# Designing a nanobody against UPF0102 protein BN622_01259

The target is UPF0102 protein BN622_01259 from Oscillospiraceae.

Target sequence: MQQSRSEIGKLGEELTAYYLKRSGYEILRRNFRIKGGEIDIIASKDGIIAFVEVKTRDISAFEHGAQAVNVRKRSLIIRAAQEYSYRYPHEMQPRFDVAEVTVRDGRAVGLKYFDNAFCAESDSSL

Starting nanobody, numbered sequentially along the chain: DVQLVESGGGLVQPGGSLRLSCAASESFFSDWAMAWYRQGPGEQRELVAVIFSSGSLKYADSVKGRFTISRDNAKNMVYLLMSNLRPEDTAVYYCNRFMFRPWGQGTQVTVSS

This is the structural model for those sequences.
């Protein structure tokens, strides 16, 4: 595995965690893993528990042919979130979020945060 | 919009059985772990059983060996087969995707001699 992707991924997670903390969230867990699924950041605020996927792109090294897109399947994220909630019971409302972090020359230069990026409540409307 | 309709409750004597049903309108039903919850008189809502998308099952200790959760993904249905019922099982029973607050009216189960 390429070390630069791991380093870039860590930068994205750190910026996202920082953003969440400054936004009033409490970080409950990072890198929660089960067989076949992973949640990058789990955070809470005001009765909401957010299960956050962090997508990090290195624009200094990325071209159209690069494999920088880390698309996680919805069912795997749902599995991990429900396993977490079973192991660590809570009464909070779940939300599934995506953070898109842009990195340039080893530094985070942008973050776009999408709360409710795939809707746990209304996805049935598709 | 997810709609969940519980049914199958009723009055039953101790030792009796009931089968609860939950009809869901969730189009990605098979991706979700589904759960039954209950709330007895003056009590907090509690988790009764979970059926995960993998088929794995979990039960509250108070119902192990007496209750069986199952699902039919083709019909978007969840079931709770309750056997050897006791007065302390008296509650309103609710279903939902696990970790979501129950939304339905629930179905009343009353166990009384």
């Amino acid at each position: 595995m390429q070390q630069s992707r791991s380093e870039i991924g860590k930068l994205g997670e750190e910026l996202t965690a920082y953003y969440l903390k400054r936004s009033g969230y409490e970080i409950l867990r990072r890198n929660f893993r089960i067989k076949g699924g992973e949640i990058d950041i789990i955070a809470s605020k005001d009765g909401i528990i957010a299960f956050v996927e962090v997508k990090t792109r290195d624009i200094s090294a990325f071209e159209h042919g690069a494999q920088a897109v880390n698309v996680r399947k919805r069912s795997l994220i749902i599995r991990a979130a429900q396993e977490y909630s079973y192991r660590y019971p809570h009464e909070m409302q779940p939300r599934f979020d995506v953070a898109e972090v842009t990195v340039r020359d080893g530094r985070a230069v942008g973050l776009k945060y999408f709360d409710n990026a795939f809707c746990a409540e209304s996805d049935s409307s598709l | 919009d997810v709609q969940l309709v519980e049914s199958g409750g009723g009055l039953v004597q101790p030792g009796g059985s009931l089968r609860l049903s939950c009809a869901a309108s969730e189009s990605f039903f098979s991706d979700w772990a589904m759960a039954w919850y209950r709330q007895g008189p003056g009590e907090q809502r509690e988790l009764v059983a979970v059926i995960f998308s993998s088929g794995s099952l979990k039960y509250a200790d108070s119902v192990k060996g007496r209750f069986t959760i199952s699902r039919d993904n083709a019909k978007n249905m969840v079931y709770l087969l309750m056997s050897n019922l006791r007065p302390e099982d008296t509650a309103v029973y609710y279903c939902n995707r696990f970790m979501f607050r129950p939304w339905g009216q629930g179905t009343q189960v009353t166990v009384s001699s």

All structures and binding outcomes here are predictions from computer models of the interface, not measurements.

## CDR1 and CDR3 along the target helix

In round 1, D31F is predicted to bind worse than the starting design. The binder's D31, in CDR1, forms a salt bridge with target R74 and rests against S75, whereas phenylalanine finds no steady partner. The pose shifts, and binder F28, W32 and K58 lose contact with target R74, Q82 and Y86, respectively. An aromatic ring seems a poor replacement for an acid facing arginine.

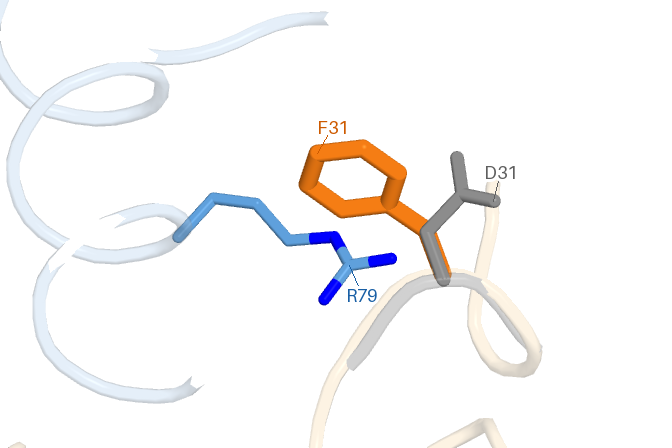
D31F near target R79, with the old binder laid onto the new pose, the old side chain in gray, the new one in orange and target residues in blue. Here and below, any dashes link polar atoms that lie close in one sampled model; the discussion ignores those that don't recur across predictions.

Round 2 tries F98Y+R101Y in CDR3, and predicted binding is again worse. Binder F98 lies against target Q82, S85 and Y86 and makes a backbone hydrogen bond to Q82, while R101 only grazes Q93. The variant cannot be placed with confidence, so its contacts cannot tell us which tyrosine is responsible.

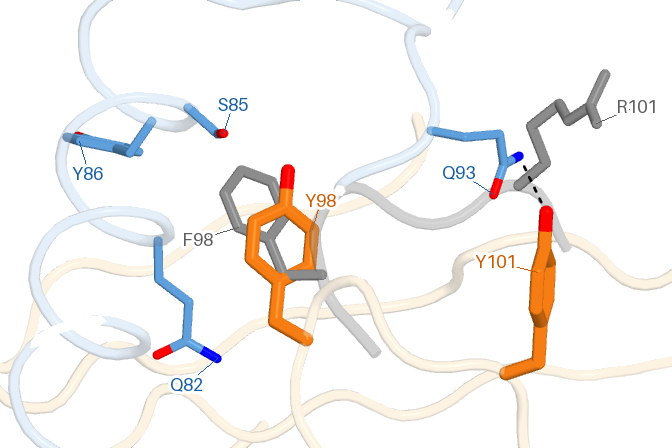
F98Y+R101Y with target Q82, S85, Y86 and Q93.

F28I+M99L, in round 3, is predicted to bind far worse. Binder F28 in CDR1 leans on target R74, and M99 in CDR3 fills a largely nonpolar patch of F51, A81, Q82, S85, P94 and F96. Both replacements are hydrophobic, yet no reliable pose emerges. Shape may matter at either position.

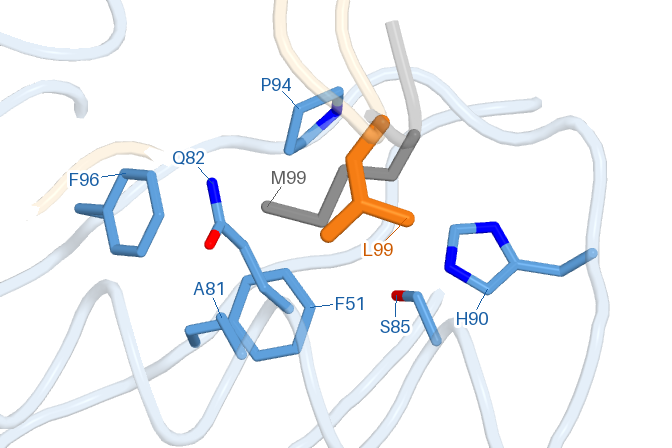
M99L with target F51, A81, Q82, S85, H90, P94 and F96.

Round 4 brings E26Y+F98I, which is predicted to bind better. Binder E26 in CDR1 has no steady contact, and Y26 only brushes target E121, but the neighboring S27 gains a backbone hydrogen bond to E121. I98 keeps the backbone bond to target Q82 and the packing on S85 and Y86, giving up the packing on Q82.

Removing an acid near E121 may ease repulsion, or the compact isoleucine may fit the helix better; the two effects cannot be separated. Both substitutions are carried forward in the best design so far.

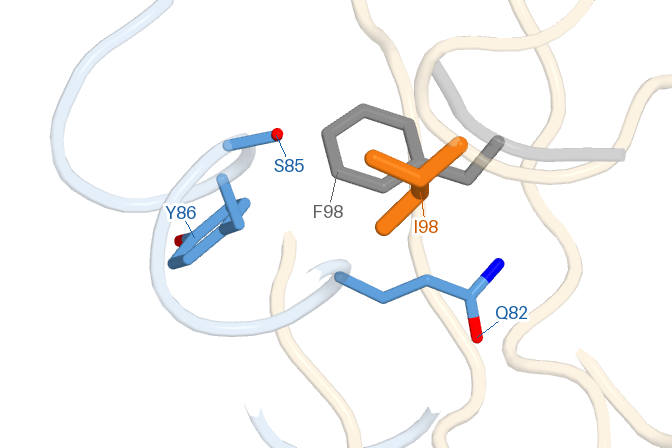
F98I with target Q82, S85 and Y86.

## Around target P94 and Q82

Round 5 makes F100D in CDR3, and the design is predicted to bind far worse. The binder's phenylalanine packs against target P94, but aspartate scarcely reaches P94 or Q93. The pose moves, and although binder M99 picks up target F96, S27 loses its hydrogen bonds to E121. The likely cost is trading a broad nonpolar ring for a short, charged group that prefers water.

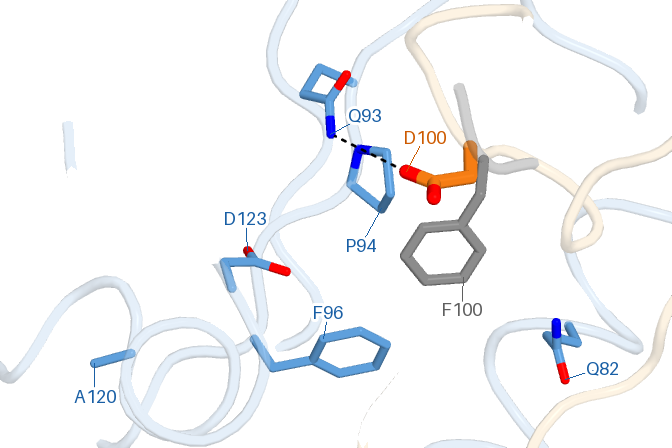
F100D with target Q82, Q93, P94, F96, A120 and D123.

Predicted binding is also far worse for D31L+A33N, both in CDR1, in round 6. Leucine replaces D31's hydrogen bond to target S75 with packing on S75 and I78 and a backbone bond to Q82. N33 keeps alanine's backbone bond to Q82 but not its packing there.

In the shifted pose, binder F28 gains target I78, while S27 loses E121 and framework L47 loses Y86. New local contacts can therefore come with a poorer interface overall, though neither substitution can be singled out.

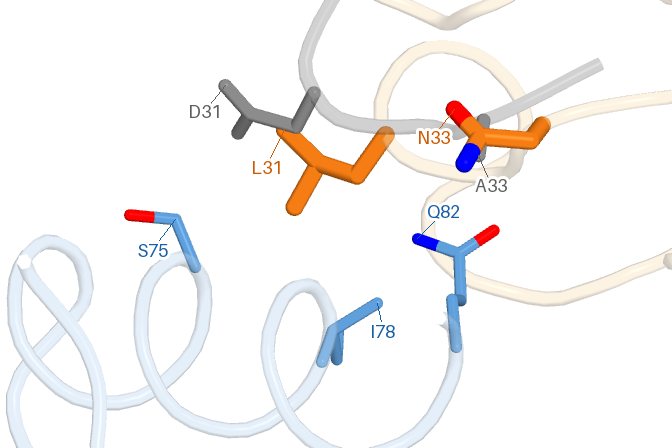
D31L+A33N with target S75, I78 and Q82.

## CDR3 at target S85 and Y86

With M99I in round 7, the binder is predicted to bind worse. In the best design so far, M99 touches target F51, S85, H90 and P94. Isoleucine keeps all of these except F51. Its branched side chain probably cannot reach as far as methionine, and it offers no new interaction in return.

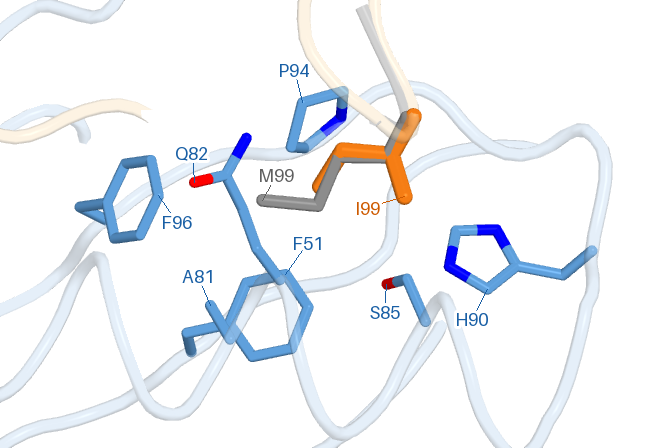
M99I with target F51, A81, Q82, S85, H90, P94 and F96.

Round 8 tests I98R, which is predicted to bind far worse. Binder I98 sits against target S85 and Y86, with its backbone bonded to Q82. With arginine, the models settle on no dependable pose. A long, charged side chain may be hard to accommodate where a nonpolar one covers the tyrosine.

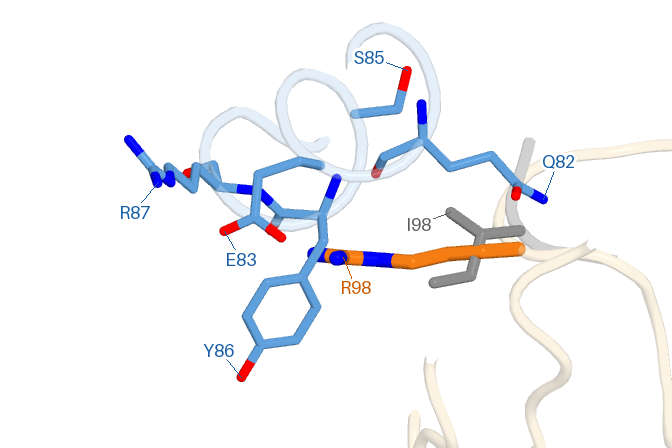
I98R laid onto the earlier design's pose, with target Q82, E83, S85, Y86 and R87.

## The edges of the interface

K58L+R101L, in round 9, is predicted to bind about the same. Binder K58 in CDR2 rests on target Y86, which L58 hardly touches. At position 101, leucine exchanges arginine's hydrogen bond to target Q93 for packing on E91 and M92 and a bond between its backbone and that of M92.

Binder F100 also gains target Q82, but S27 loses E121 and L47 loses Y86. Gains and losses seem to cancel, and neither substitution is kept.

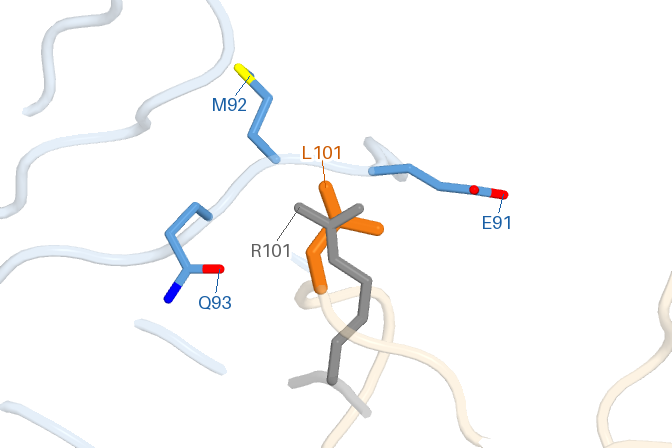
R101L with target E91, M92 and Q93.

In round 10, D31N is predicted to bind worse. Binder D31 hydrogen bonds to target S75 and packs against it, while asparagine only skims S75 and Q82. The pose shifts, separating binder F28 from target R74 and S27 from E121. Since the two side chains are nearly the same size, the result suggests that the negative charge helps hold CDR1 near R74.

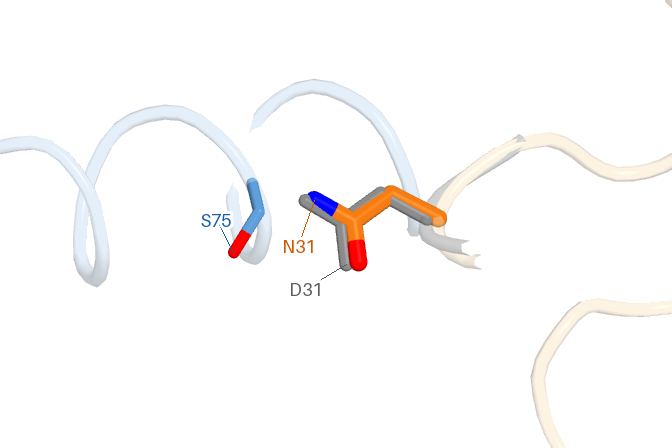
D31N with target S75.

## Side chain polarity in CDR3

Round 11 introduces I98N, and predicted binding is far worse. Isoleucine's contacts with target Q82, S85 and Y86 give way to an uncertain pose. Asparagine is uncharged and fairly small, so charge and length cannot be the only concerns here. Position 98 appears to need a nonpolar surface.

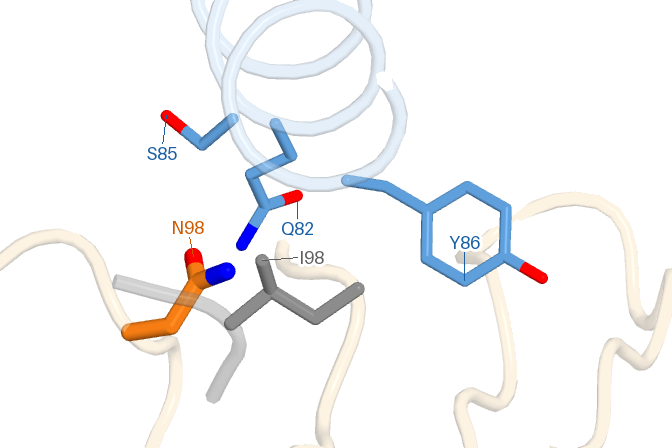
I98N with target Q82, S85 and Y86.

S53K+I98H follows in round 12 and is likewise predicted to bind far worse. Binder S53 in CDR2 lies just within reach of target R79, so lysine could bring like charges together. Histidine puts a polar ring where I98 meets target S85 and Y86. Either could be harmful, and there is no trustworthy pose to distinguish them.

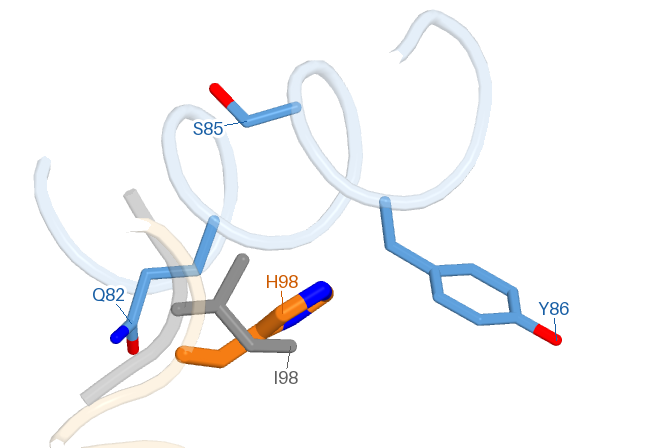
I98H laid onto the earlier design's pose, with target Q82, S85 and Y86.

In round 13, M99N is predicted to bind better. Methionine's packing on target F51, S85, H90 and P94 is replaced by a hydrogen bond to the backbone of S85 and contact with P89. Binder F100 gains target Q82 and R101 packs against Q93, while S27 loses its backbone bond to E121 and I98 loses S85.

In this design F100 covers target I49, F51, A81, Q82, S85, H90 and P94, including the surface that methionine occupied. A plausible reading is that asparagine anchors the loop with a bond that isoleucine and leucine side chains cannot make, while leaving the pocket to phenylalanine. M99N joins E26Y+F98I in the best design so far.

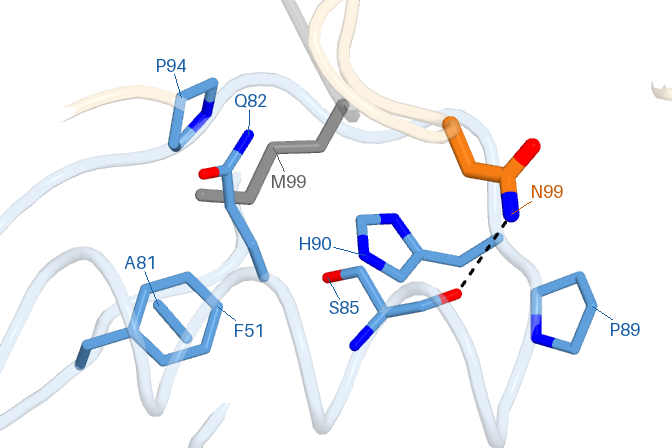
M99N with target F51, A81, Q82, S85, P89, H90 and P94.

## The F51 pocket and the R74 end of the helix

Round 14 combines D31N+F100W, and the result is predicted to bind far worse. Binder D31 now has a salt bridge to target R74, a hydrogen bond to S75 and packing on S75 and I78; asparagine keeps only the S75 packing. Tryptophan gains target F96 and a hydrogen bond to S85 but loses I49, Q82 and H90.

Binder N99 also loses S85 and P89, and R101 loses its backbone bond to M92. The larger ring may disturb the loop, but D31N is unfavorable alone in round 10, so the blame cannot go simply to tryptophan.

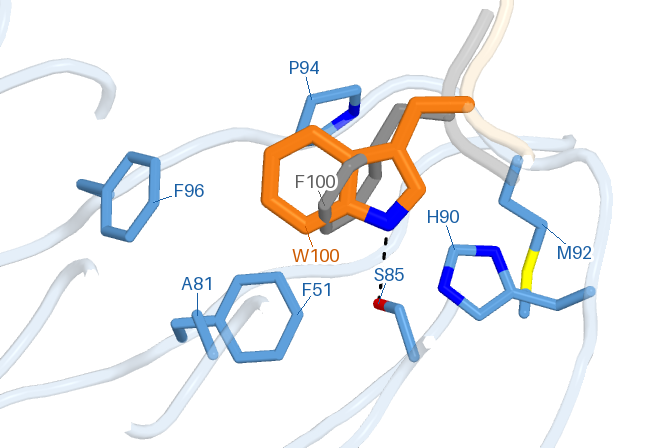
F100W with target F51, A81, S85, H90, M92, P94 and F96.

For D31N+I98L in round 15, predicted binding is far worse as well. Binder N31 still touches target S75 and I78 but lacks the salt bridge and hydrogen bond. L98 keeps target Y86 and adds Q82, yet binder R97 loses its backbone bond to Q82 and N99 its bond to S85. The extra packing does not appear to repay these polar contacts, though leucine's own effect remains unknown.

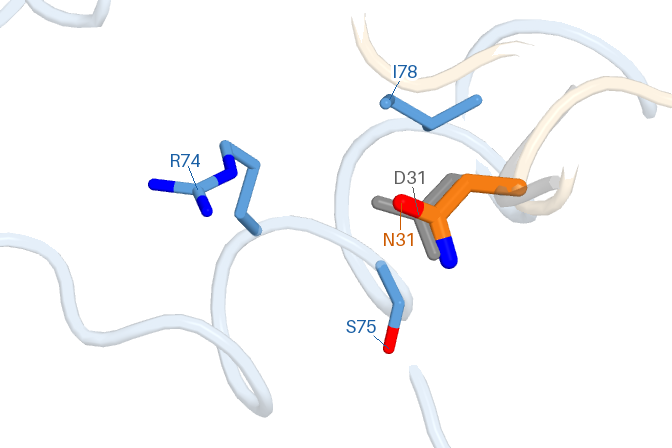
D31N with target R74, S75 and I78.

Round 16 tries R97Y+F100V in CDR3, which is predicted to bind far worse. Binder R97 makes a backbone hydrogen bond to target Q82, and F100 fills the pocket around F51 and P94. The variant has no convincing pose. Valine may be too small for that pocket, but the tyrosine could also contribute.

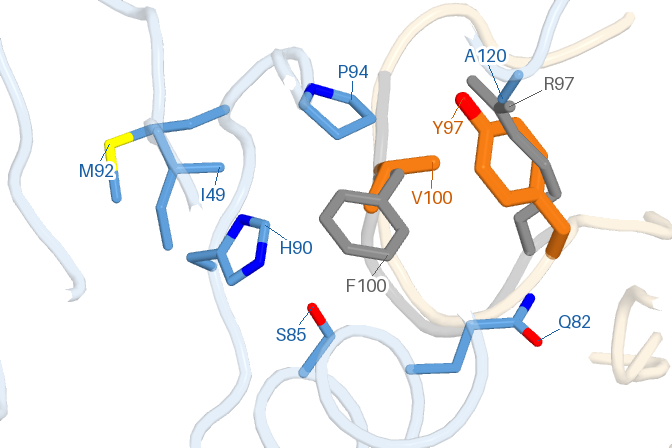
R97Y+F100V with target I49, Q82, S85, H90, M92, P94 and A120.

## What this target wants from a binder

The best design overall comes from round 13 and carries E26Y+F98I+M99N. It is predicted to bind far better than the starting nanobody, with moderate confidence in the modelled interface.

Its sequence: DVQLVESGGGLVQPGGSLRLSCAASYSFFSDWAMAWYRQGPGEQRELVAVIFSSGSLKYADSVKGRFTISRDNAKNMVYLLMSNLRPEDTAVYYCNRINFRPWGQGTQVTVSS

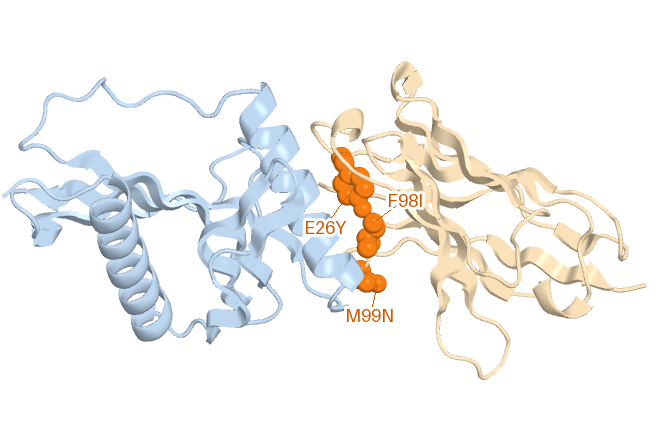
The whole final complex, with the target in pale blue, the binder in pale orange and side chains that differ from the start as orange spheres.

The predictions favor a CDR3 with distinct jobs at neighboring positions: nonpolar I98 against target Y86, small polar N99 bonded to the S85 backbone, and aromatic F100 in the pocket around F51, A81 and P94. In CDR1 they favor acidic D31 facing target R74 and S75. Y26 accompanies a predicted gain, but its own contribution is unproven.

Binder F28 on target R74, W32 on I78, Q82 and F96, and the backbone bonds from A33 and R97 to Q82 support this core. At the edges, binder R101 meets target E91, M92 and Q93, framework R45 pairs with E91, and L47 rests on Y86.

The predictions argue against removing the charge at binder position 31, placing polar or charged side chains at 98, putting isoleucine at 99, or replacing F100 with an acid. Valine and tryptophan at 100 also fare poorly, though only in paired substitutions. Above all, they disfavor added packing that comes at the expense of the salt bridge and hydrogen bonds along the target helix.